Side-chain changes in an antibody Fv against a bacterial cupin

This site posed a mixed chemical problem. It combined several arginines and nearby glutamates, a threonine-rich strand, and loops bearing prolines and other nonpolar residues. A binder had to cover the greasy parts while compensating the charged and polar groups for the water it displaced.

The target was a bacterial quercetin dioxygenase-like cupin family protein: MDTLIRRAEARRTTTPNATMTTFASPTQGASRQALWRVEMAPGAAGPDHVMAGEQIWAVVAGAARVEVAGEVADLGPGDTLVLPAGVLRRIHADADRGLEAVVTGPGDDTASGPGREPVVPPWIA

The starting binder was an antibody Fv: VH: EVQLVQSGAEVKKPGASVKVSCKASGYTFTGYPMHWVRQAPGQGLEWIGGILILFDQTFYRRKFQGRVTMTADTSTSTVYMELSSLRSEDTAVYYCARLKDHSDSGLGYWGQGTLVTVSS VL: DVQVTQSPSSLSASVGDRVTITCRSSQSLLDIDGNNYLSWYLHKPGKAPQLLIYEASNRASGVPDRFSGSGSGTDFTLTISSLQPEDFATYYCQQMYEGPWTFGQGTKVEIK

Predicted complex (target, then binder):
């Protein structure tokens, strides 16, 4: 198994809220962990959701306001947020600068939206 | 293995609505968005929009905003596209389509198409 | 919105001919990681479109070697090195860089 994944081999997944670029995952380098970049346009907001596993968010550029477990965390470049498993969260990109972050978590992690069964998101799979 | 099977042809009058179904099989239904593309007679392909089934989030081309509704039924692995206030220029073949893989690398799987004819 | 424009709108060719079709985008389709989000499709009447090329230059599974894609940024080319009878169809480029995704107007390849 080739363990080097070149920049051009990263795969891009776009949602209404964000663009994810997966660097490594179970289907990309046979990793038990997933690693991806999140890009959110200025003022974009993600859905309320829960992840079954823990995630680590490291902000590279822009800024974010994260609603997590009924509290708010404000993040800027260089900040790192650990999002606990099973906790409701919503990510808001800065109104002017948007957000760029690198995120990691379990490769078999699942997301749950309102009224949906848990499923491994495309950018983690 | 991956199959997208659409409902049959429809004939409608101007001002009516049409609801086209697309039943998916051979893959994890909620793991991919579903897209819709149409082709009017003598015209090219036109992307209408899609649904990110995982979060029940839709995204529509602006010209269809307000007239199109996309929904998913996860119990039957079926996506629906409803187009209201039909006009003669909505006469087209409507396709559901899925990305080749988990990336934005192209629409690799297509339904057989559903002809919708809008005539007075 | 990003617009893509094909040239020519139609062409006539014989079996064995080399065919080139161009697609020009109103803005660059090159992302930060060096990938171009342009796809090419083949479409025959009464059939669903078929993906030929993704990310400008990669052939989709099962697509014959005579089909190739090239280009970067705003200018892209689909080449059929030796046209076969089954290749008479309409060809579309599509940008997938920025929503709404948009198709070119199509290029009809007809038998001479």
């Amino acid at each position: 198994m080739d363990t080097l994944i070149r920049r051009a081999e990263a795969r891009r997944t776009t949602t209404p809220n964000a663009t994810m670029t997966t660097f490594a995952s179970p289907t990309q380098g046979a990793s038990r962990q997933a690693l991806w970049r999140v890009e959110m346009a200025p003022g974009a907001a993600g859905p309320d959701h829960v992840m079954a596993g823990e995630q680590i968010w490291a902000v590279v550029a822009g800024a974010a306001r994260v609603e997590v477990a009924g509290e708010v965390a404000d993040l800027g470049p260089g900040d790192t947020l650990v999002l606990p498993a099973g906790v409701l969260r919503r990510i808001h990109a800065d109104a002017d600068r948007g957000l760029e972050a690198v995120v990691t978590g379990p490769g078999d992690d699942t997301a749950s939206g309102p009224g949906r069964e848990p499923v491994v998101p495309p950018w983690i799979a | 293995e991956v199959q997208l099977v659409q409902s049959g042809a429809e004939v409608k009058k101007p001002g009516a609505s049409v609801k086209v179904s697309c039943k998916a099989s051979g893959y994890t239904f909620t793991g991919y968005p579903m897209h819709w593309v149409r082709q009017a007679p003598g015209q090219g392909l036109e992307w209408i929009g899609g649904i990110l089934i995982l979060f029940d989030q839709t995204f529509y081309r602006r010209k269809f905003q307000g007239r199109v509704t996309m929904t998913a039924d996860t119990s039957t692995s079926t996506v629906y596209m409803e187009l209201s206030s039909l006009r003669s220029e909505d006469t087209a073949v409507y396709y559901c389509a899925r990305l080749k893989d988990h990336s934005d690398s192209g629409l690799g799987y297509w339904g057989q198409g559903t002809l919708v004819t809008v005539s007075s | 919105d990003v617009q893509v424009t094909q040239s020519p709108s139609s062409l006539s060719a014989s079996v064995g001919d080399r065919v080139t079709i161009t697609c020009r985008s109103s803005q660059s389709l090159l992302d930060i990681d060096g990938n171009n989000y342009l796809s090419w499709y083949l479409h025959k009447p009464g059939k669903a479109p078929q993906l030929l090329i993704y990310e400008a230059s990669n052939r989709a599974s099962g697509v014959p070697d005579r089909f190739s894609g090239s280009g970067s940024g705003t200018d892209f080319t689909l080449t059929i090195s030796s046209l076969q009878p089954e290749d008479f169809a309409t060809y579309y480029c599509q940008q997938m860089y920025e929503g709404p995704w948009t198709f070119g107007q199509g290029t009809k390849v007809e038998i001479k």

All structures and outcomes here came from computational prediction, and none was confirmed by experiment. Numbering is sequential along each chain and follows no antibody scheme. Each trial was made on, and compared with, the best design so far, called the baseline.

1. Heavy-chain L52S made predicted binding much weaker. Leu52, in CDR-H2, had rested against target Thr15, and with serine the Fv could not be placed reliably. Losing nonpolar cover for the threonine's methyl group was a plausible cause, though no trustworthy new contacts were available to check. Leucine stayed.

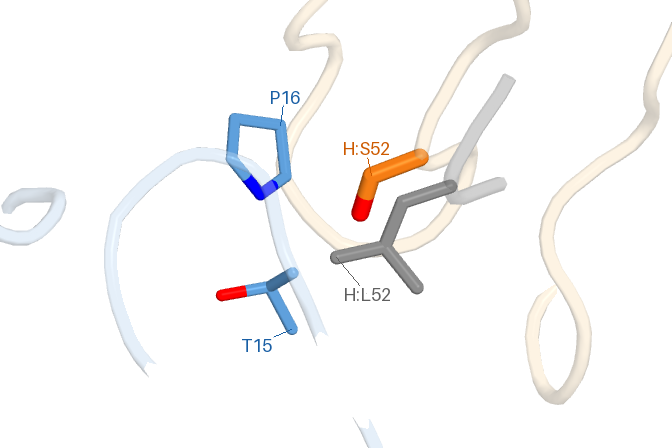
Heavy-chain L52S, with the old side chain in gray, the new one in orange, and target Thr15 and Pro16 in blue. Throughout, dashed lines are the polar contacts of just the one model drawn; some don't hold up in repeat predictions, and the text doesn't count them.

2. With light-chain N35W, the modelled interface deteriorated sharply. Asn35, in CDR-L1, had touched target Ala8 and hydrogen-bonded to its backbone. Tryptophan left the binding geometry uncertain, probably because an indole was too bulky for such a close approach to the main chain. The change was dropped.

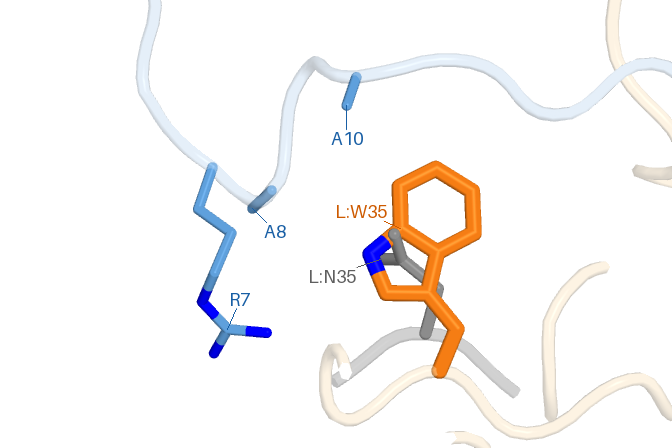
Light-chain N35W beside target Arg7, Ala8 and Ala10.

3. Light-chain G99L improved the modelled interface. Gly99, in CDR-L3, had made no consistent contact with the target, whereas leucine reached target Thr14. Threonine has a nonpolar face as well as a hydroxyl, and covering it likely supplied the gain. Leu99 became part of the baseline.

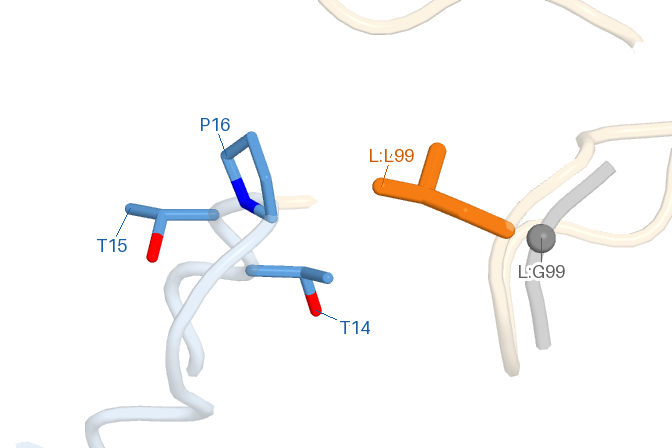
Light-chain G99L with target Thr14, Thr15 and Pro16.

4. Predicted binding was much weaker after heavy-chain Q57E. This CDR-H2 position kept its hydrogen bond to target Asn17 and added contact with target Pro47. Other gains included a salt bridge from light-chain Asp31 to target Arg12, but light-chain Ile32 and Asp33 both lost their hold on target Arg7. That distant loss may have mattered, since the local contacts did not explain the result. Gln57 remained.

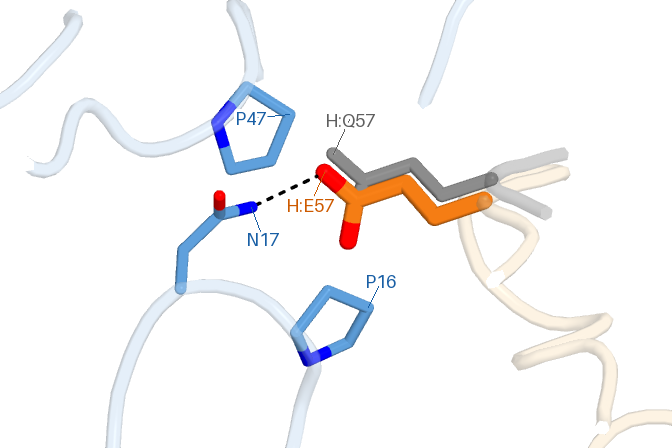
Heavy-chain Q57E near target Pro16, Asn17 and Pro47.

5. The modelled interface deteriorated with heavy-chain H102V, in CDR-H3. Like histidine, valine made a backbone hydrogen bond to target Thr13 and touched target Pro122, and it also reached target Arg11. However, heavy-chain Asp104 no longer fitted snugly against target Thr14. The short, beta-branched side chain may have disturbed the loop, and it was not kept.

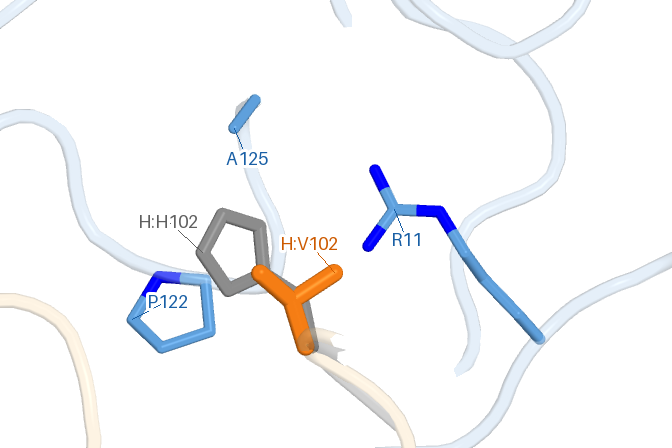
Heavy-chain H102V among target Arg11, Pro122 and Ala125.

6. Heavy-chain D104N greatly weakened predicted binding. Asp104, in CDR-H3, had formed a salt bridge and a backbone-to-backbone hydrogen bond with target Arg12, lain against target Thr13 and Thr14, and hydrogen-bonded to both the side chain and backbone of that Thr14. Asparagine gave no dependable complex. Since it is nearly the same size, the carboxylate's charge and paired acceptor oxygens seemed to be what counted. Aspartate stayed.

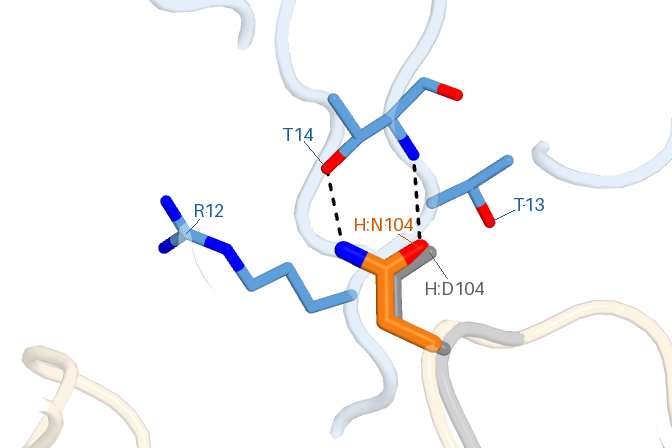
Heavy-chain D104N alongside target Arg12, Thr13 and Thr14.

7. Light-chain D33L caused a large deterioration in the modelled interface. Asp33, in CDR-L1, had sat against target Arg7 and formed salt bridges with it and target Arg37. With leucine, the Fv found no well-defined position. A hydrocarbon presumably left both arginines without their countercharge, and the change was discarded.

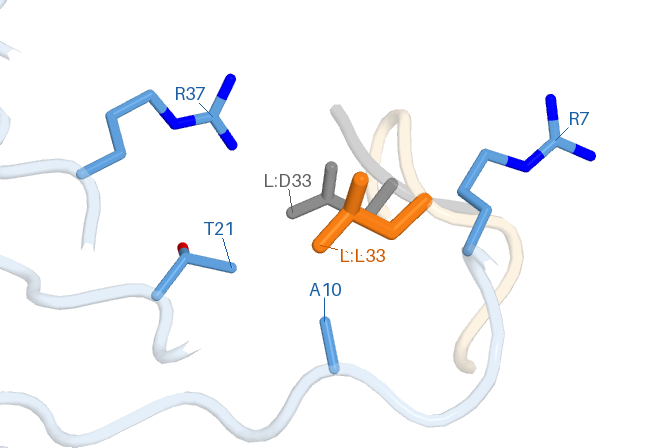
Light-chain D33L with target Arg7, Ala10, Thr21 and Arg37.

8. Predicted binding became stronger with light-chain I32R. Ile32, in CDR-L1, had offered only a backbone hydrogen bond to target Arg7. Arginine instead lay against target Arg37 and formed salt bridges with target Glu39 and Glu100. These pairings apparently outweighed both the nearby like charge and the losses elsewhere: the bridge from light-chain Asp33 to target Arg7, and the contact of heavy-chain Thr74 with target Arg116. Arg32 joined Leu99 in the baseline light chain.

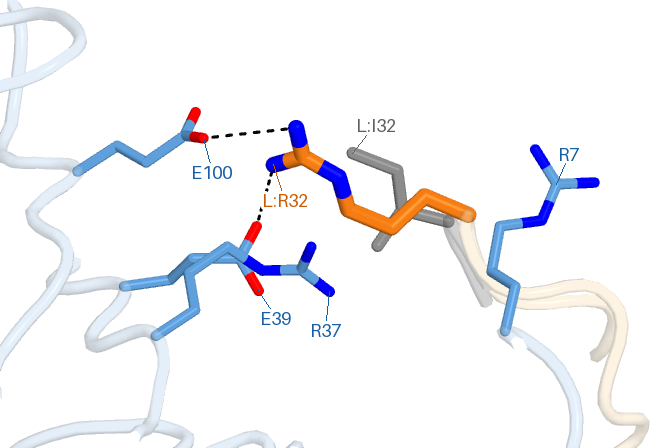
Light-chain I32R with target Arg7, Arg37, Glu39 and Glu100.

9. Light-chain M96L left predicted binding about the same. Both residues at this CDR-L3 position hydrogen-bonded to target Arg12 through their backbone, which probably made the side-chain swap unimportant. Light-chain Arg32 gained a backbone hydrogen bond to target Arg7, and light-chain Asp33 regained its bridge there, without evident benefit. The baseline kept methionine.

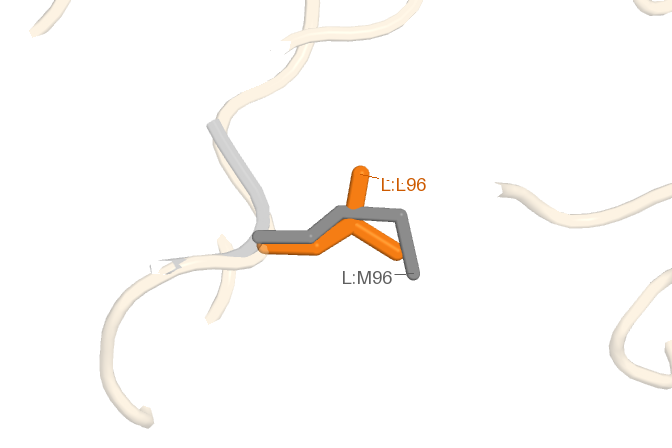
Light-chain M96L, with no target residue near enough to be drawn.

10. The modelled interface held steady with heavy-chain H102L. Leucine preserved histidine's backbone hydrogen bond to target Thr13 and its contacts with target Pro122 and Ala125, while adding target Arg11. The imidazole therefore looked dispensable. Leucine branches farther from the backbone than valine and may have suited the loop better, although the two were tried on different baselines. His102 was retained.

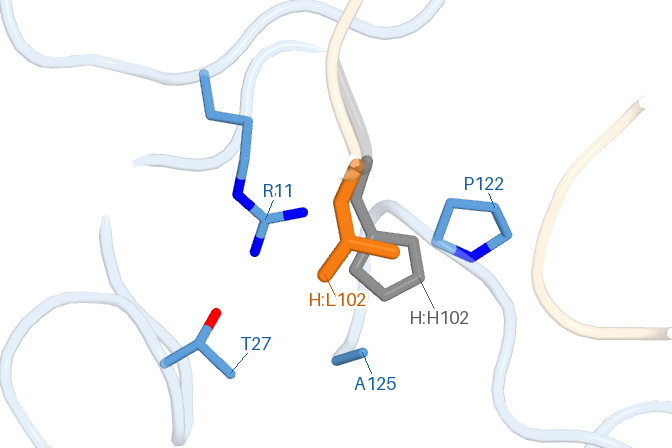
Heavy-chain H102L near target Arg11, Thr27, Pro122 and Ala125.

11. Light-chain Y37R made little difference to predicted binding. Tyr37, in CDR-L1, had leaned on target Arg12, and arginine did so too despite their matching charges. Heavy-chain Asp104, already paired with that target arginine, may have softened the repulsion. Elsewhere, heavy-chain contacts appeared at target Pro16 and Arg116, while light-chain Asp33 slipped off target Arg7. Tyrosine stayed.

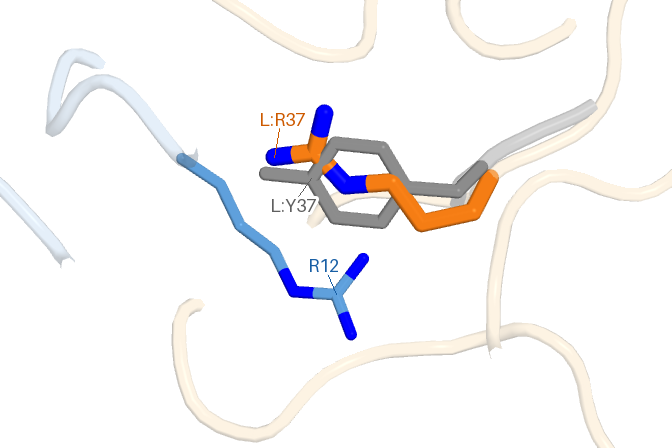
Light-chain Y37R next to target Arg12.

12. Heavy-chain Q57E, repeated on the current baseline, left the modelled interface essentially level. Here glutamine and glutamate both hydrogen-bonded to target Asn17 and touched target Pro47. The light chain traded a packing contact with target Arg7 for a hydrogen bond and a salt bridge. The baseline differed from that of trial 4 only by light-chain Arg32, which may have secured CDR-L1 enough to tolerate the change. Glutamate was not adopted.

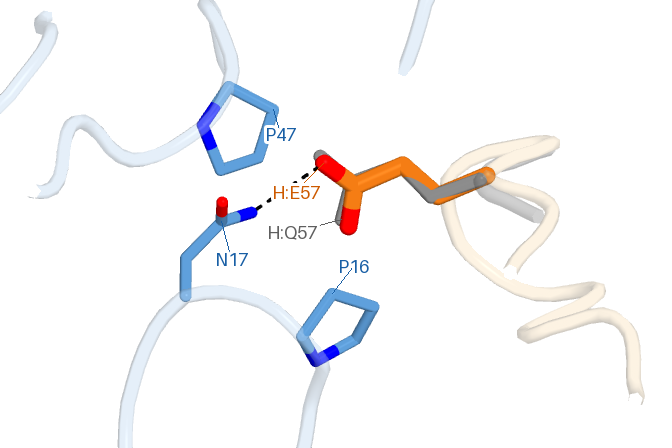
Heavy-chain Q57E with target Pro16, Asn17 and Pro47.

13. Light-chain N35Y weakened predicted binding. Tyrosine maintained the contact with target Ala8 and the hydrogen bond to its backbone, and also touched target Glu9, so the contacts alone did not account for the decline. Together with the tryptophan result, it suggested that large aromatic rings fitted poorly here. Asn35 remained.

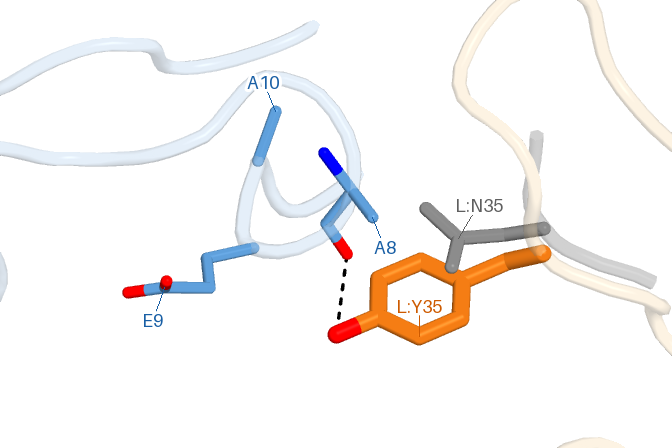
Light-chain N35Y beside target Ala8, Glu9 and Ala10.

14. After heavy-chain D104G, the modelled interface deteriorated severely. Aspartate's polar network gave way to a glancing contact with target Thr14, and the Fv shifted. Heavy-chain Leu54 lost target Ala111 and Pro121, and heavy-chain Phe55 lost target Trp123. Asp104 thus appeared to help position even CDR-H2, and it was kept.

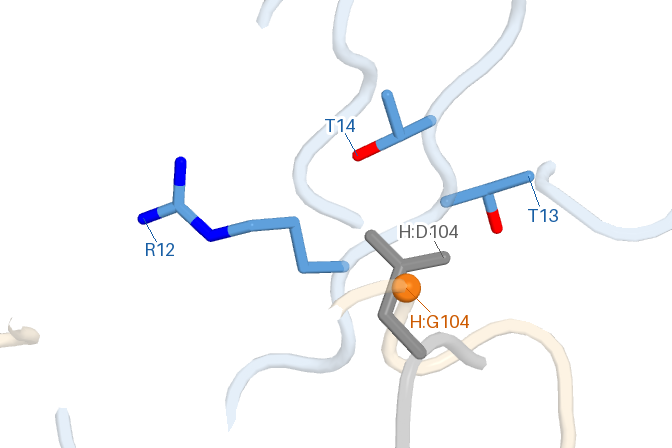
Heavy-chain D104G with target Arg12, Thr13 and Thr14.

15. Heavy-chain D104Q gave weaker predicted binding. Glutamine preserved the hydrogen bonds to target Arg12 and Thr14, perhaps explaining why it cost less than asparagine or glycine, but it lacked the salt bridge. Light-chain Asp31 paired with target Arg12 instead, while light-chain Met96 and Leu99 lost their target contacts. The carboxylate again seemed preferable and stayed in the baseline.

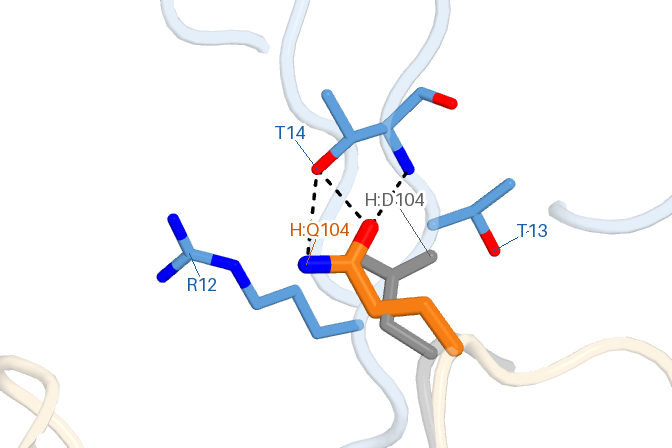
Heavy-chain D104Q near target Arg12, Thr13 and Thr14.

16. With heavy-chain I53P, the modelled interface deteriorated. The backbone of Ile53, in CDR-H2, had hydrogen-bonded to target Arg116, which proline only grazed. Heavy-chain Leu52 also lost target Thr15, and heavy-chain Gln57 lost its hydrogen bond to target Asn17. Proline's ring restricts backbone geometry and probably reshaped the loop. The change was set aside.

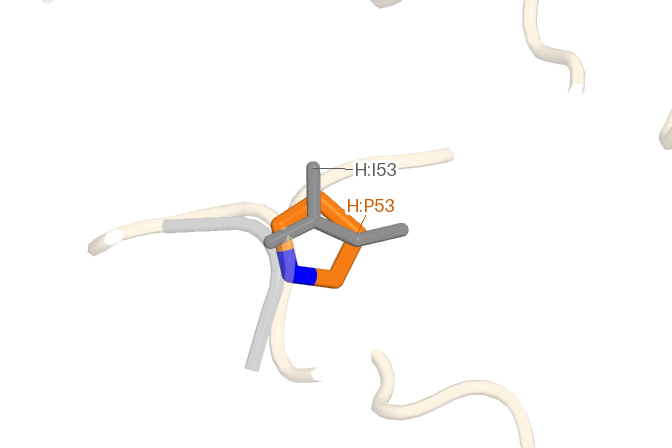
Heavy-chain I53P, with no target residue within drawing range.

17. Heavy-chain T30A strengthened predicted binding. Thr30, in CDR-H1, had only brushed target Val119, whereas alanine settled against it. A smaller side chain without a hydroxyl plausibly allowed a closer approach to this nonpolar surface. Ala30 was carried forward.

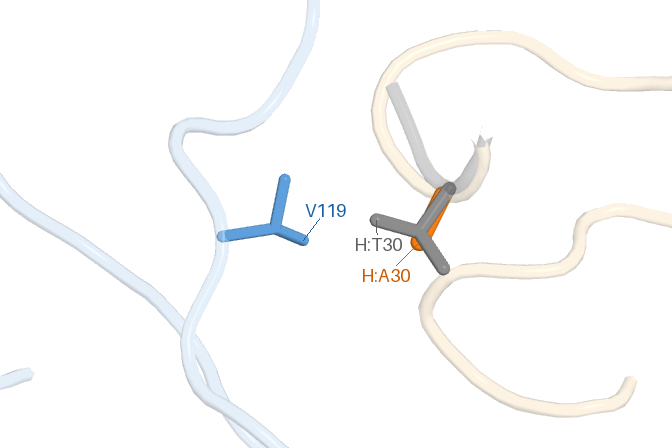
Heavy-chain T30A beside target Val119.

The best design overall combined light-chain G99L+I32R with heavy-chain T30A. Its modelled interface was well defined, and its predicted binding was much stronger than that of the starting Fv.

Its sequence was: VH: EVQLVQSGAEVKKPGASVKVSCKASGYTFAGYPMHWVRQAPGQGLEWIGGILILFDQTFYRRKFQGRVTMTADTSTSTVYMELSSLRSEDTAVYYCARLKDHSDSGLGYWGQGTLVTVSS VL: DVQVTQSPSSLSASVGDRVTITCRSSQSLLDRDGNNYLSWYLHKPGKAPQLLIYEASNRASGVPDRFSGSGSGTDFTLTISSLQPEDFATYYCQQMYELPWTFGQGTKVEIK

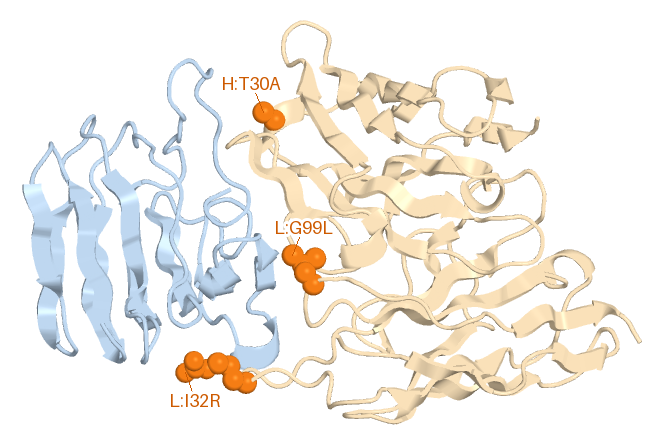
The whole final complex, with the target in pale blue, the binder in pale orange, and side chains that differ from the start as orange spheres.

For this target, the predictions favored a carboxylate at heavy-chain 104, where aspartate engaged the target strand from Arg12 to Thr14 and outperformed every replacement tried. They also favored matching charges locally, with light-chain Asp33 facing target Arg7 and Arg37, and light-chain Arg32 right beside it reaching target Glu39 and Glu100. Light-chain 35 did best with a compact polar side chain, asparagine, against the backbone of target Ala8.

Around these polar contacts, the predictions preferred nonpolar side chains sized to the gap: leucine at heavy-chain 52 and light-chain 99 for target Thr15 and Thr14, and alanine at heavy-chain 30 for target Val119. Heavy-chain Leu54 and Phe55 covered the target's nonpolar loops, though neither was varied. Leucine at light-chain 96 or heavy-chain 102 and arginine at light-chain 37 were tolerated without gain, while glutamate at heavy-chain 57 was tolerated only with light-chain Arg32 present.

The predictions argued against neutralizing heavy-chain Asp104 or light-chain Asp33, putting large aromatics at light-chain 35, shrinking heavy-chain Leu52 to serine, and placing proline at heavy-chain 53 or valine at heavy-chain 102.